A nanobody against a PqqD family protein, step by step

The surface this nanobody covers on its target, a PqqD family protein from an Anaerolineales bacterium, is built from helices and neighboring loops, and it mixes hydrophobic side chains with acidic ones. All structures and effects described here come from a computational model, so they are plausible predictions that no experiment has checked.

Target sequence: MTETTRQPQIANDLIWRLLDNNAVVVSPHVGEVRVLNGIGTVIWQLLVEKKSPAQIEDFLVANYDVSHADAQKDIQDFIKDLADRGILIWDS

Starting binder sequence: QVQLQESGGGLVQAGGSLRLSCAASGSIGSLRVRTWYRQAPGKQREWVATMLSADNLRYASSVEGRFTLSRDNAKNTVYLQMNSLKPEDTAVYYCNLETLSGDYWGQGTQVTVSS

The predicted pose of the binder on its target:
């Protein structure tokens, strides 16, 4: 089973914007500020566009030096980190 | 943890060539973006070149046509081939590795181009 069968969603009351091409994301409950780096910002913008983890994987493999397996793991770790912070929630 | 090792700097006459290496230790299968920066004494650090993939390379206008990025994935190493060097290229060159977990910097390698 792959993470492509679960769809993460941006938290309902999330505030974010781009500053100098970096996404600045404010956690909804505690006001924690998370600044994403360039790669993180690319993935974030794809999530904002409602791309699935599988679509993000394909994008990363097409544009970066990464295998499908490695991209899948990196996306899973990134999504888990944001979910642990309340920035993303799982669709279910 | 990821560690970066830069090498290949040195003293060279104008018009000469050097190849810089940036080797990353460890981390299996991570999304990585490698960027070279340089900093001359008394100046701000400036962007030189970025490798997003073997087919997605970006260069500062001041070095385009003279510097070439390449890689060896088996060694987890990115190279900066510097040709037609000018005294203005004299600087400490830094390798940056950008990952989803954070950014890493090497110690820098000195490049000195004499006229």
């Amino acid at each position: 089973m792959t993470e492509t069968t679960r769809q993460p969603q941006i938290a309902n009351d999330l505030i974010w914007r781009l500053l100098d091409n970096n996404a600045v994301v404010v956690s909804p409950h505690v006001g924690e500020v998370r600044v994403l780096n360039g790669i993180g910002t690319v993935i974030w913008q794809l999530l904002v566009e409602k791309k699935s983890p599988a679509q993000i994987e394909d994008f990363l493999v097409a544009n970066y030096d990464v295998s499908h397996a490695d991209a899948q793991k990196d996306i899973q770790d990134f999504i888990k980190d944001l979910a642990d912070r309340g920035i993303l929630i799982w669709d279910s | 943890q990821v560690q970066l090792q830069e090498s290949g700097g040195g003293l060279v006459q104008a018009g000469g060539s050097l190849r810089l290496s940036c080797a990353a230790s460890g981390s299996i299968g991570s999304l990585r973006v490698r960027t070279w920066y340089r900093q001359a004494p008394g100046k701000q650090r400036e962007w030189v070149a970025t490798m997003l993939s073997a087919d997605n390379l970006r260069y500062a206008s001041s070095v385009e046509g003279r510097f070439t990025l390449s890689r060896d994935n088996a060694k987890n190493t990115v190279y900066l081939q510097m040709n037609s060097l000018k005294p203005e290229d004299t600087a400490v060159y830094y390798c940056n590795l950008e990952t989803l977990s954070g950014d890493y910097w090497g110690q820098g390698t000195q490049v000195t181009v004499s006229s």

Residues are numbered sequentially along each chain, without an antibody numbering scheme. At the start, the binder's CDR1 loop sets Leu31 and Val33 against target Ile39 and Tyr64. CDR2 lies along target Tyr64 and Asp65, the latter forming a salt bridge with framework Arg71. CDR3 meets the target around Asn37 to Ile39 and extends to Ile43, Asp74 and Phe78. Each step substitutes binder residues in the running best, initially the starting design, and is compared with it.

What happens with p.Ser53Gly + p.Asp103Thr, in CDR2 and CDR3? The pair is predicted to boost binding and becomes the running best. Ser53 rests against target Tyr64 and Asp65, which glycine only grazes, and Thr103 gives up the hydrogen bond from Asp103 to target Asn37. Target Asp65 loses a hydrogen bond to the binder's Ala54 backbone but gains a salt bridge with binder Arg34 and a hydrogen bond with binder Asn73. That rearrangement may help, as may removing negative charge near an acidic target, but neither substitution can be credited alone.

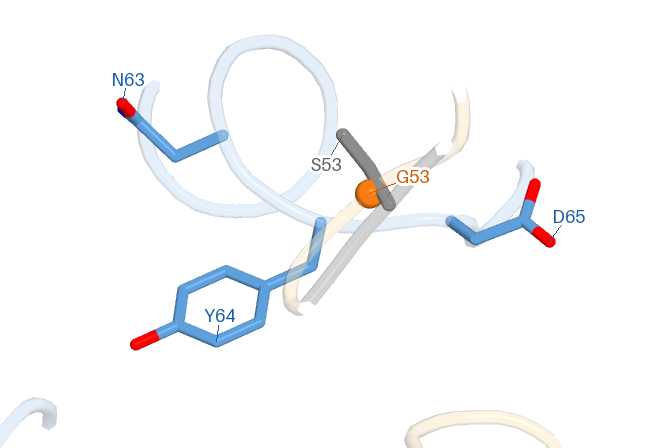
The site of p.Ser53Gly near target Asn63, Tyr64 and Asp65, with the old side chain in gray, the new one in orange and target residues in blue. Only one of the repeated predictions is pictured each time, with dashes for its possible hydrogen bonds; the text follows the consensus of the predictions, so the two can differ.

How does p.Leu100Gly in CDR3 fare? It is predicted to diminish binding sharply and is discarded. Leu100 nestles among target Ile39, Ile43, Asp74 and Phe78, whereas with glycine the model cannot place the binder reliably. Glycine has no side chain to bury, so the inference is that filling this largely hydrophobic patch anchors the complex.

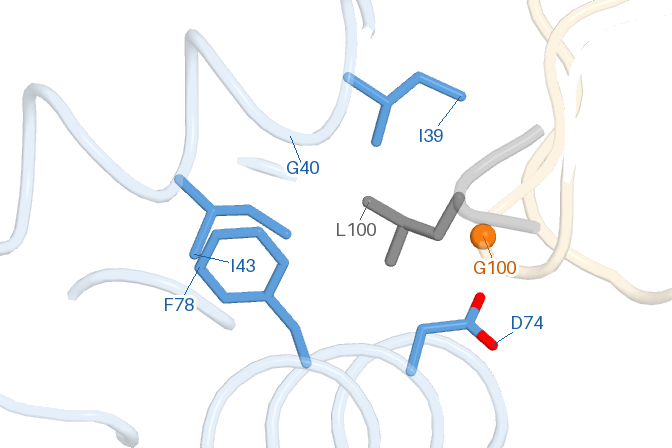
The p.Leu100Gly site with target Ile39, Gly40, Ile43, Asp74 and Phe78.

And next door, what does p.Thr99Ser do? Predicted binding is essentially unchanged, so threonine stays. Both residues hydrogen-bond to target Asn37 through their backbone, which probably explains why threonine's methyl group is dispensable.

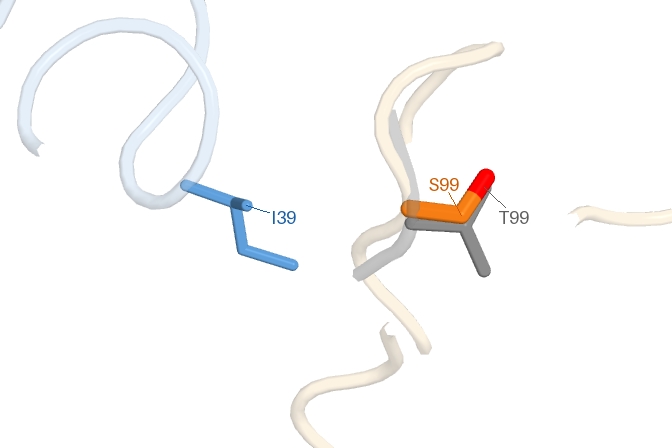
A close view of p.Thr99Ser beside target Ile39.

What comes of p.Leu31Ser + p.Gly102Leu, in CDR1 and CDR3? Together they are predicted to diminish binding greatly, and neither is kept. Leu31 lies against target Ile39, Leu60, Tyr64 and Val66. Serine abandons these, keeping the backbone hydrogen bond to target Asp74 and adding another bond to that residue. Leu102 gains a backbone hydrogen bond to target Asn37, which glycine only brushed, while binder Arg34 and Asn73 let go of target Asp65. The new polar bonds seem poor compensation for lost hydrophobic burial, although Leu102 may share the blame.

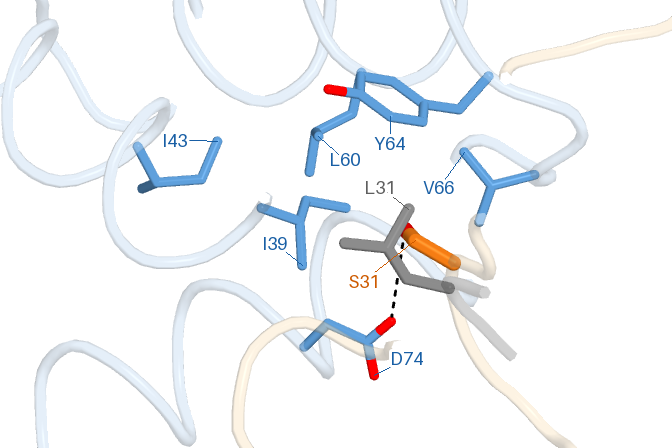
The p.Leu31Ser site among target Ile39, Ile43, Leu60, Tyr64, Val66 and Asp74.

What is the effect of p.Gly29Lys in CDR1? It is predicted to boost binding, and Lys29 joins the running best. Glycine has no consistent target contact, and lysine comes only lightly against target Asp70 and Asp74, while binder Ser30 loses a hydrogen bond to Asp70. These contacts hardly explain the gain. Attraction between a positive side chain and the acidic helix, which needs no close contact, is a plausible cause.

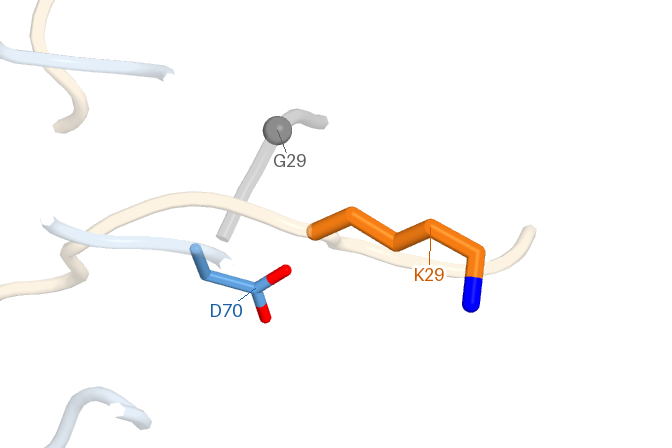
The p.Gly29Lys substitution near target Asp70.

How does CDR2 respond to p.Met51Lys + p.Leu52His? The model predicts diminished binding, so the pair is dropped. Lys51 forms a salt bridge with target Asp65, which methionine only skimmed, and binder Arg71 presses against that aspartate. His52 keeps leucine's contact with target Tyr64 and its backbone-to-backbone hydrogen bond with Asp65. However, binder Arg34 and Asn73 lose their bonds to Asp65. Lysine may merely displace existing partners, though histidine's role cannot be separated.

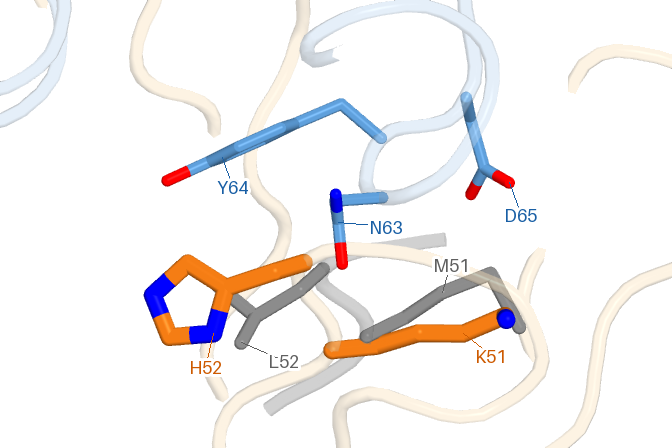
The p.Met51Lys + p.Leu52His pair with target Asn63, Tyr64 and Asp65.

What about p.Leu31Ala + p.Glu98Ile, in CDR1 and CDR3? This combination is predicted to diminish binding severely and is set aside. No dependable binding arrangement emerges. Alanine is probably too short for Leu31's hydrophobic niche, and isoleucine cannot reproduce the hydrogen bonds from Glu98 to the backbone of target Gly38 and Ile39. Either loss, or both, could be responsible.

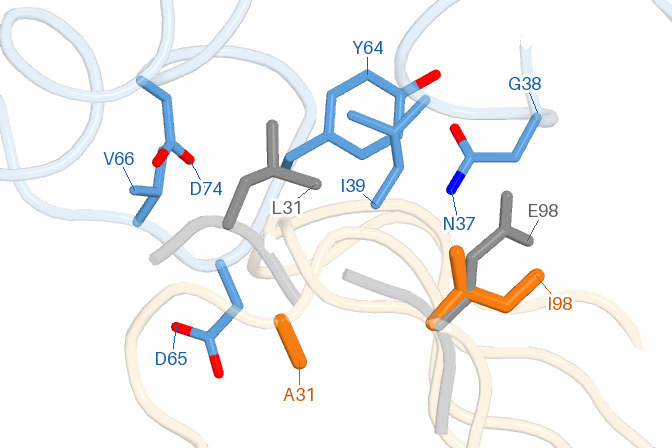
The p.Leu31Ala + p.Glu98Ile variant laid onto the earlier design's pose, with target Asn37, Gly38, Ile39, Tyr64, Asp65, Val66 and Asp74.

Where does p.Leu52Phe lead? Modelled binding stays about level, and leucine is retained. Phenylalanine leans on target Tyr64 as leucine does and preserves the backbone bond with target Asp65. The position apparently has room for a ring but gains little from it.

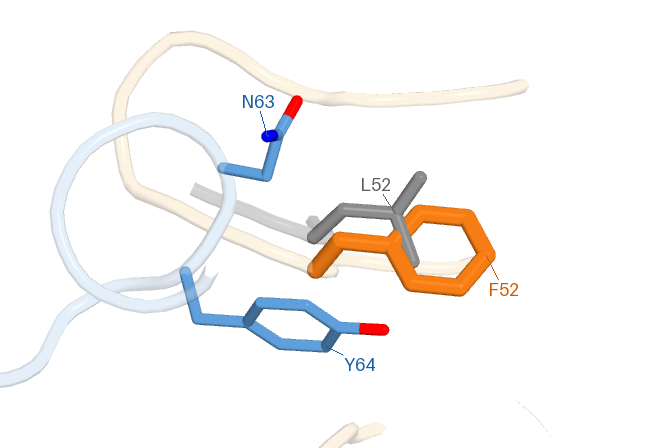
The p.Leu52Phe substitution next to target Asn63 and Tyr64.

What follows from p.Leu52Gln + p.Leu100Arg? They are predicted to diminish binding by a wide margin and are not adopted. The binder's position becomes too uncertain to assign contacts. Both substitutions replace a hydrophobic residue with a polar one, the first beside target Tyr64 and the second beside target Ile39, Ile43 and Phe78. Given the glycine result, losing Leu100 is the likelier cause, even with acidic residues near the arginine, but Gln52 may contribute.

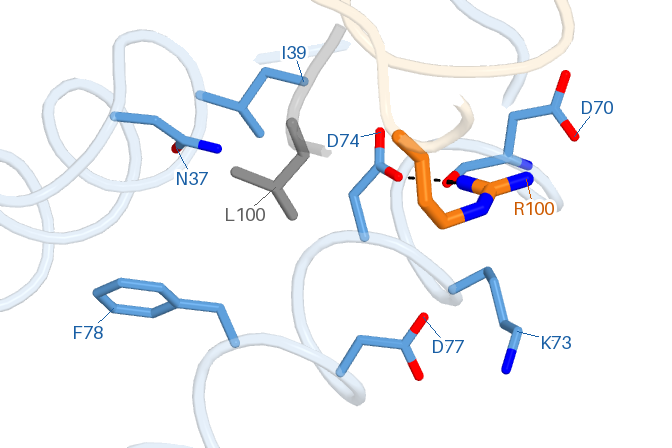
The p.Leu100Arg site with target Asn37, Ile39, Asp70, Lys73, Asp74, Asp77 and Phe78.

How do the CDR3 neighbors p.Thr99Ile + p.Leu100Ser perform? Predicted binding is greatly diminished, and the running best stands. Ile99 preserves the backbone hydrogen bond to target Asn37. Ser100 hydrogen-bonds to target Asp74 but forfeits leucine's contacts with Ile39, Ile43 and Phe78. That exchange of burial for a polar bond probably accounts for much of the drop, although it is not tested alone.

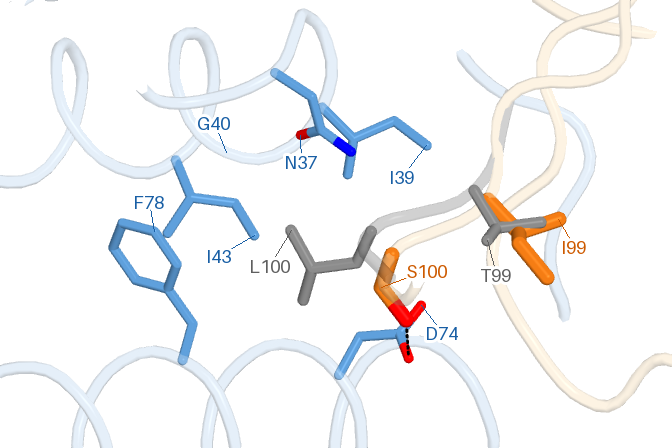
The p.Thr99Ile + p.Leu100Ser pair with target Asn37, Ile39, Gly40, Ile43, Asp74 and Phe78.

What does the model make of p.Glu98Ile + p.Leu100Tyr? It predicts heavily diminished binding, so both are discarded. The complex has no trustworthy geometry. Isoleucine removes the carboxylate that binds the backbone of target Gly38 and Ile39, and tyrosine brings a bulky ring and a hydroxyl to leucine's site. This pair cannot tell us whether an aromatic residue alone would fit at position 100.

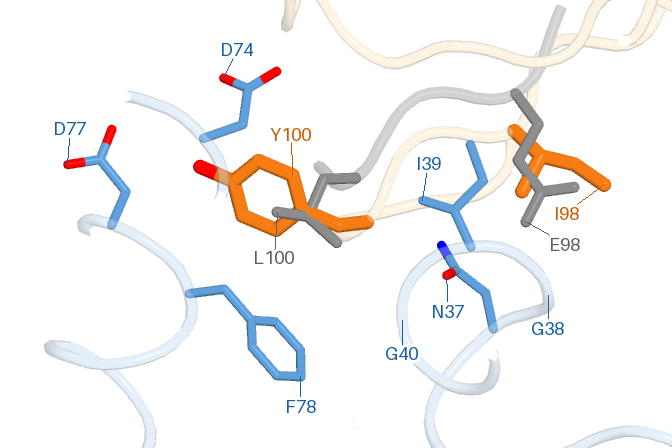
The p.Glu98Ile + p.Leu100Tyr pair with target Asn37, Gly38, Ile39, Gly40, Asp74, Asp77 and Phe78.

What happens when CDR3 carries p.Glu98Asp + p.Thr99Asp? The pair is predicted to diminish binding and is left behind. Asp98 still touches target Asn37 but loses glutamate's contact with Ile39 and its hydrogen bonds to the Gly38 and Ile39 backbone. Asp99 keeps the backbone bond to Asn37, and binder Ser30 regains its bond to target Asp70. Shorter reach at position 98 is a likely cause, possibly joined by the added negative charge at position 99.

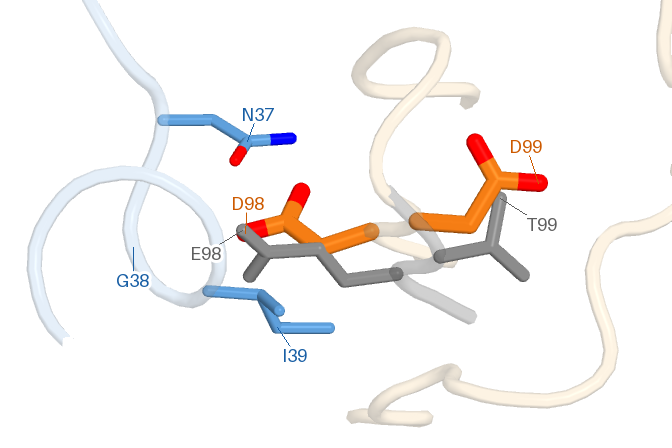
The p.Glu98Asp + p.Thr99Asp pair beside target Asn37, Gly38 and Ile39.

How does p.Ala54Gly in CDR2 turn out? It is predicted to diminish binding, so alanine remains. Both residues make only glancing contact with target Asp65, which leaves the result unexplained. Glycine might make the loop more flexible and costlier to hold in place.

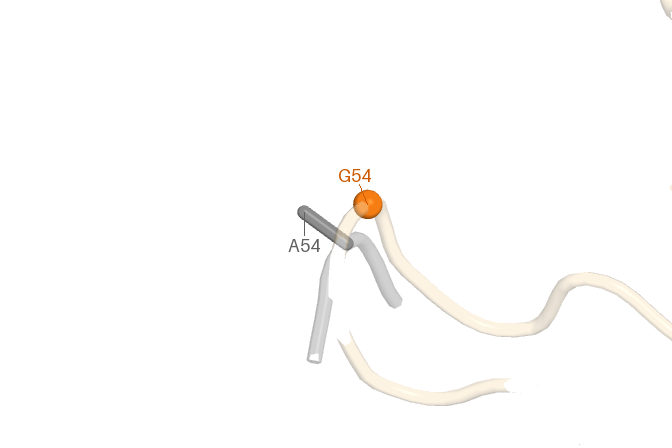
The p.Ala54Gly site, with no target residue close enough to be drawn.

What does p.Glu98Asp do by itself? This too is predicted to diminish binding, and glutamate is kept. Aspartate retains contact with target Asn37 and a hydrogen bond to the Gly38 backbone, but no longer touches or bonds to Ile39. With the charge unchanged, length appears to matter. Backbone NH groups at the start of a helix are good partners for a carboxylate, and glutamate's extra methylene seems to let it reach them fully.

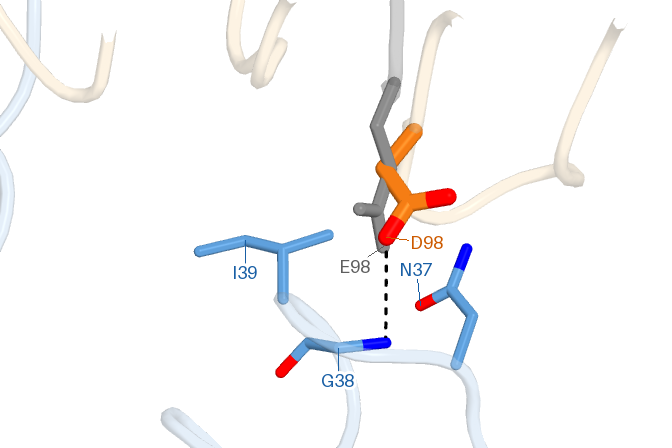
The p.Glu98Asp substitution with target Asn37, Gly38 and Ile39.

Back in CDR1, what results from p.Ser30Gln? Predicted binding hardly moves, and the substitution is not carried forward. Serine hydrogen-bonds to target Asp74, whereas glutamine simply rests against it. The two neutral side chains appear to offer contacts of similar value.

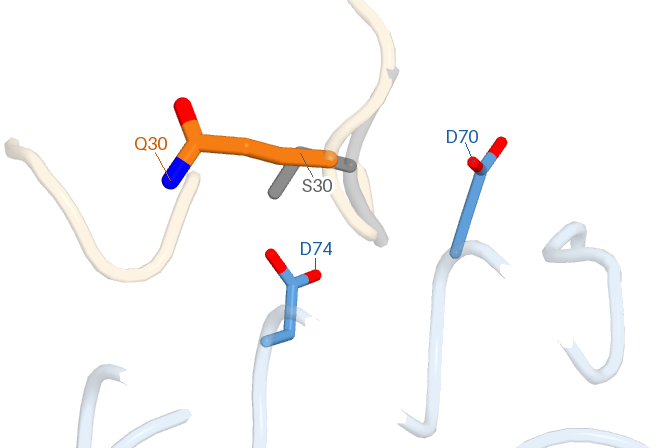
The p.Ser30Gln substitution near target Asp70 and Asp74.

How does p.Gly53Thr compare? It leaves modelled binding much the same, so glycine stays. Threonine makes fuller contact with target Tyr64 and Asp65. Binder Lys29 gains a salt bridge with target Asp74, and binder Ser30 a hydrogen bond to Asp70. Meanwhile binder Leu31 loses its contact with target Leu60 and its backbone bond to Asp74, and binder Arg34 its salt bridge with Asp65. Gains and losses may cancel, and glycine is evidently not essential here.

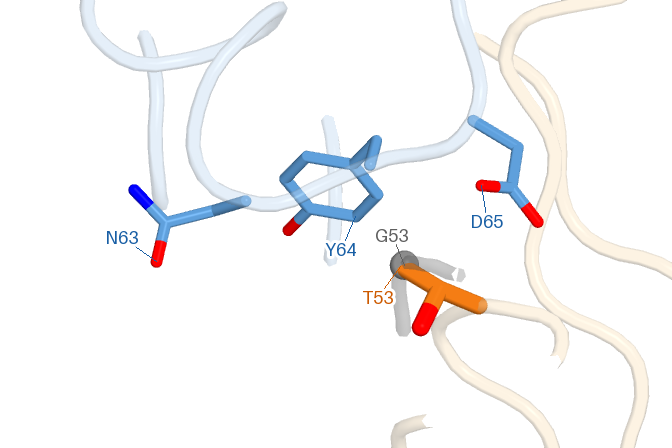
The p.Gly53Thr substitution beside target Asn63, Tyr64 and Asp65.

What do p.Val33Met + p.Met51His bring, in CDR1 and CDR2? They are predicted to diminish binding markedly, and neither is retained. Val33 touches both target Ile39 and Tyr64, but methionine keeps only Ile39. His51 stays as peripheral to target Asp65 as its predecessor. Binder Arg32 gains a hydrogen bond to the Asp65 backbone, while binder Glu98 stops resting against Ile39. The longer side chain at position 33 may disturb the hydrophobic center, though histidine could also play a part.

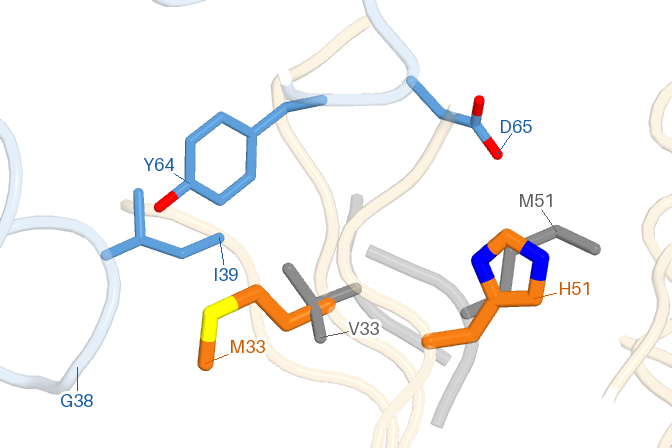
The p.Val33Met + p.Met51His pair with target Gly38, Ile39, Tyr64 and Asp65.

What is the outcome of p.Ser30Lys? It is predicted to boost binding, and Lys30 enters the running best. In place of serine's hydrogen bond to target Asp74, lysine lies along target Asp70 and bonds to Asp74 through its backbone. Since neutral glutamine made no real difference, positive charge near these aspartates is a reasonable explanation, although Lys30 forms no salt bridge in the model.

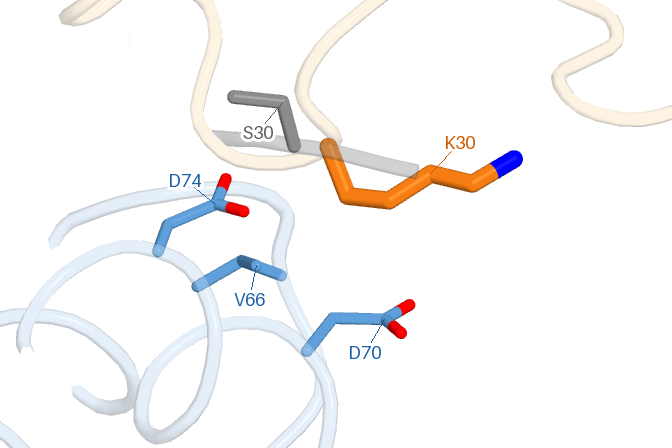
The p.Ser30Lys substitution with target Val66, Asp70 and Asp74.

What happens with p.Val33Asn? The substitution is predicted to diminish binding, so valine stays. Asparagine keeps contact with target Ile39 but loses Tyr64, and binder Gly102 loses a backbone hydrogen bond to target Asn37. Methionine also missed Tyr64, which suggests that valine's compact, branched shape matters along with its hydrophobicity.

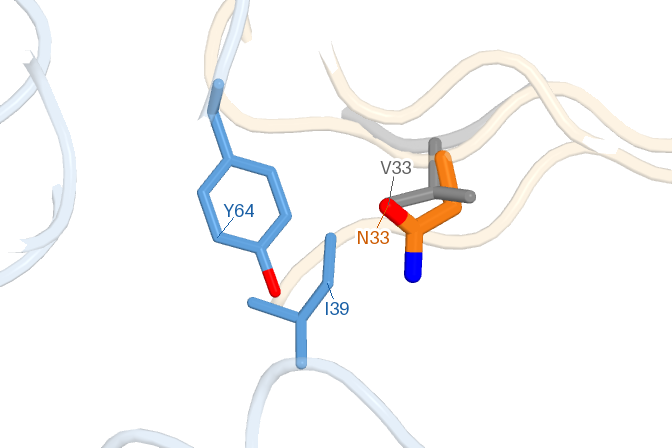
The p.Val33Asn substitution beside target Ile39 and Tyr64.

The best design overall carries p.Gly29Lys + p.Ser30Lys + p.Ser53Gly + p.Asp103Thr. Together these are predicted to boost binding greatly over the start, and the interface is modelled with confidence. In this complex, binder Lys29 lies against target Asp74 and forms a salt bridge with Asp77, while binder Thr103 hydrogen-bonds to target Asn37.

Final binder sequence: QVQLQESGGGLVQAGGSLRLSCAASGSIKKLRVRTWYRQAPGKQREWVATMLGADNLRYASSVEGRFTLSRDNAKNTVYLQMNSLKPEDTAVYYCNLETLSGTYWGQGTQVTVSS

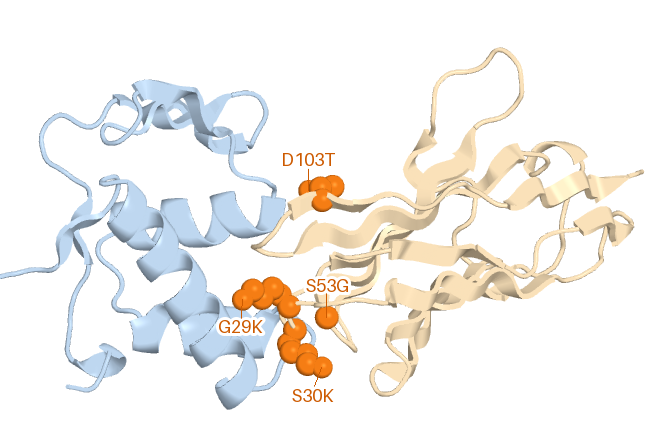
The whole final complex, with the target in pale blue, the binder in pale orange and side chains that differ from the start as orange spheres.

The predictions favor a binder that covers the hydrophobic surface around target Ile39 with well-fitted nonpolar side chains: leucine at 100 toward target Ile43 and Phe78, leucine at 31 toward Leu60, Tyr64 and Val66, and valine at 33 touching Ile39 and Tyr64. The evidence is most direct for positions 100 and 33, since 31 changes only in pairs. Binder position 98 does best with glutamate, long enough to bond to the backbone of target Gly38 and Ile39.

Around that center, the predictions favor lysines at binder positions 29 and 30, facing the helix that bears target Asp70, Asp74 and Asp77, and an intact network from binder Arg34, Arg71 and Asn73 to target Asp65. Positions 52, 53 and 99 tolerate the modest single substitutions tried. The changes to avoid are trading hydrophobic burial for polar bonds, shortening Glu98, putting glycine at 54, and adding a salt bridge at the expense of existing bonds.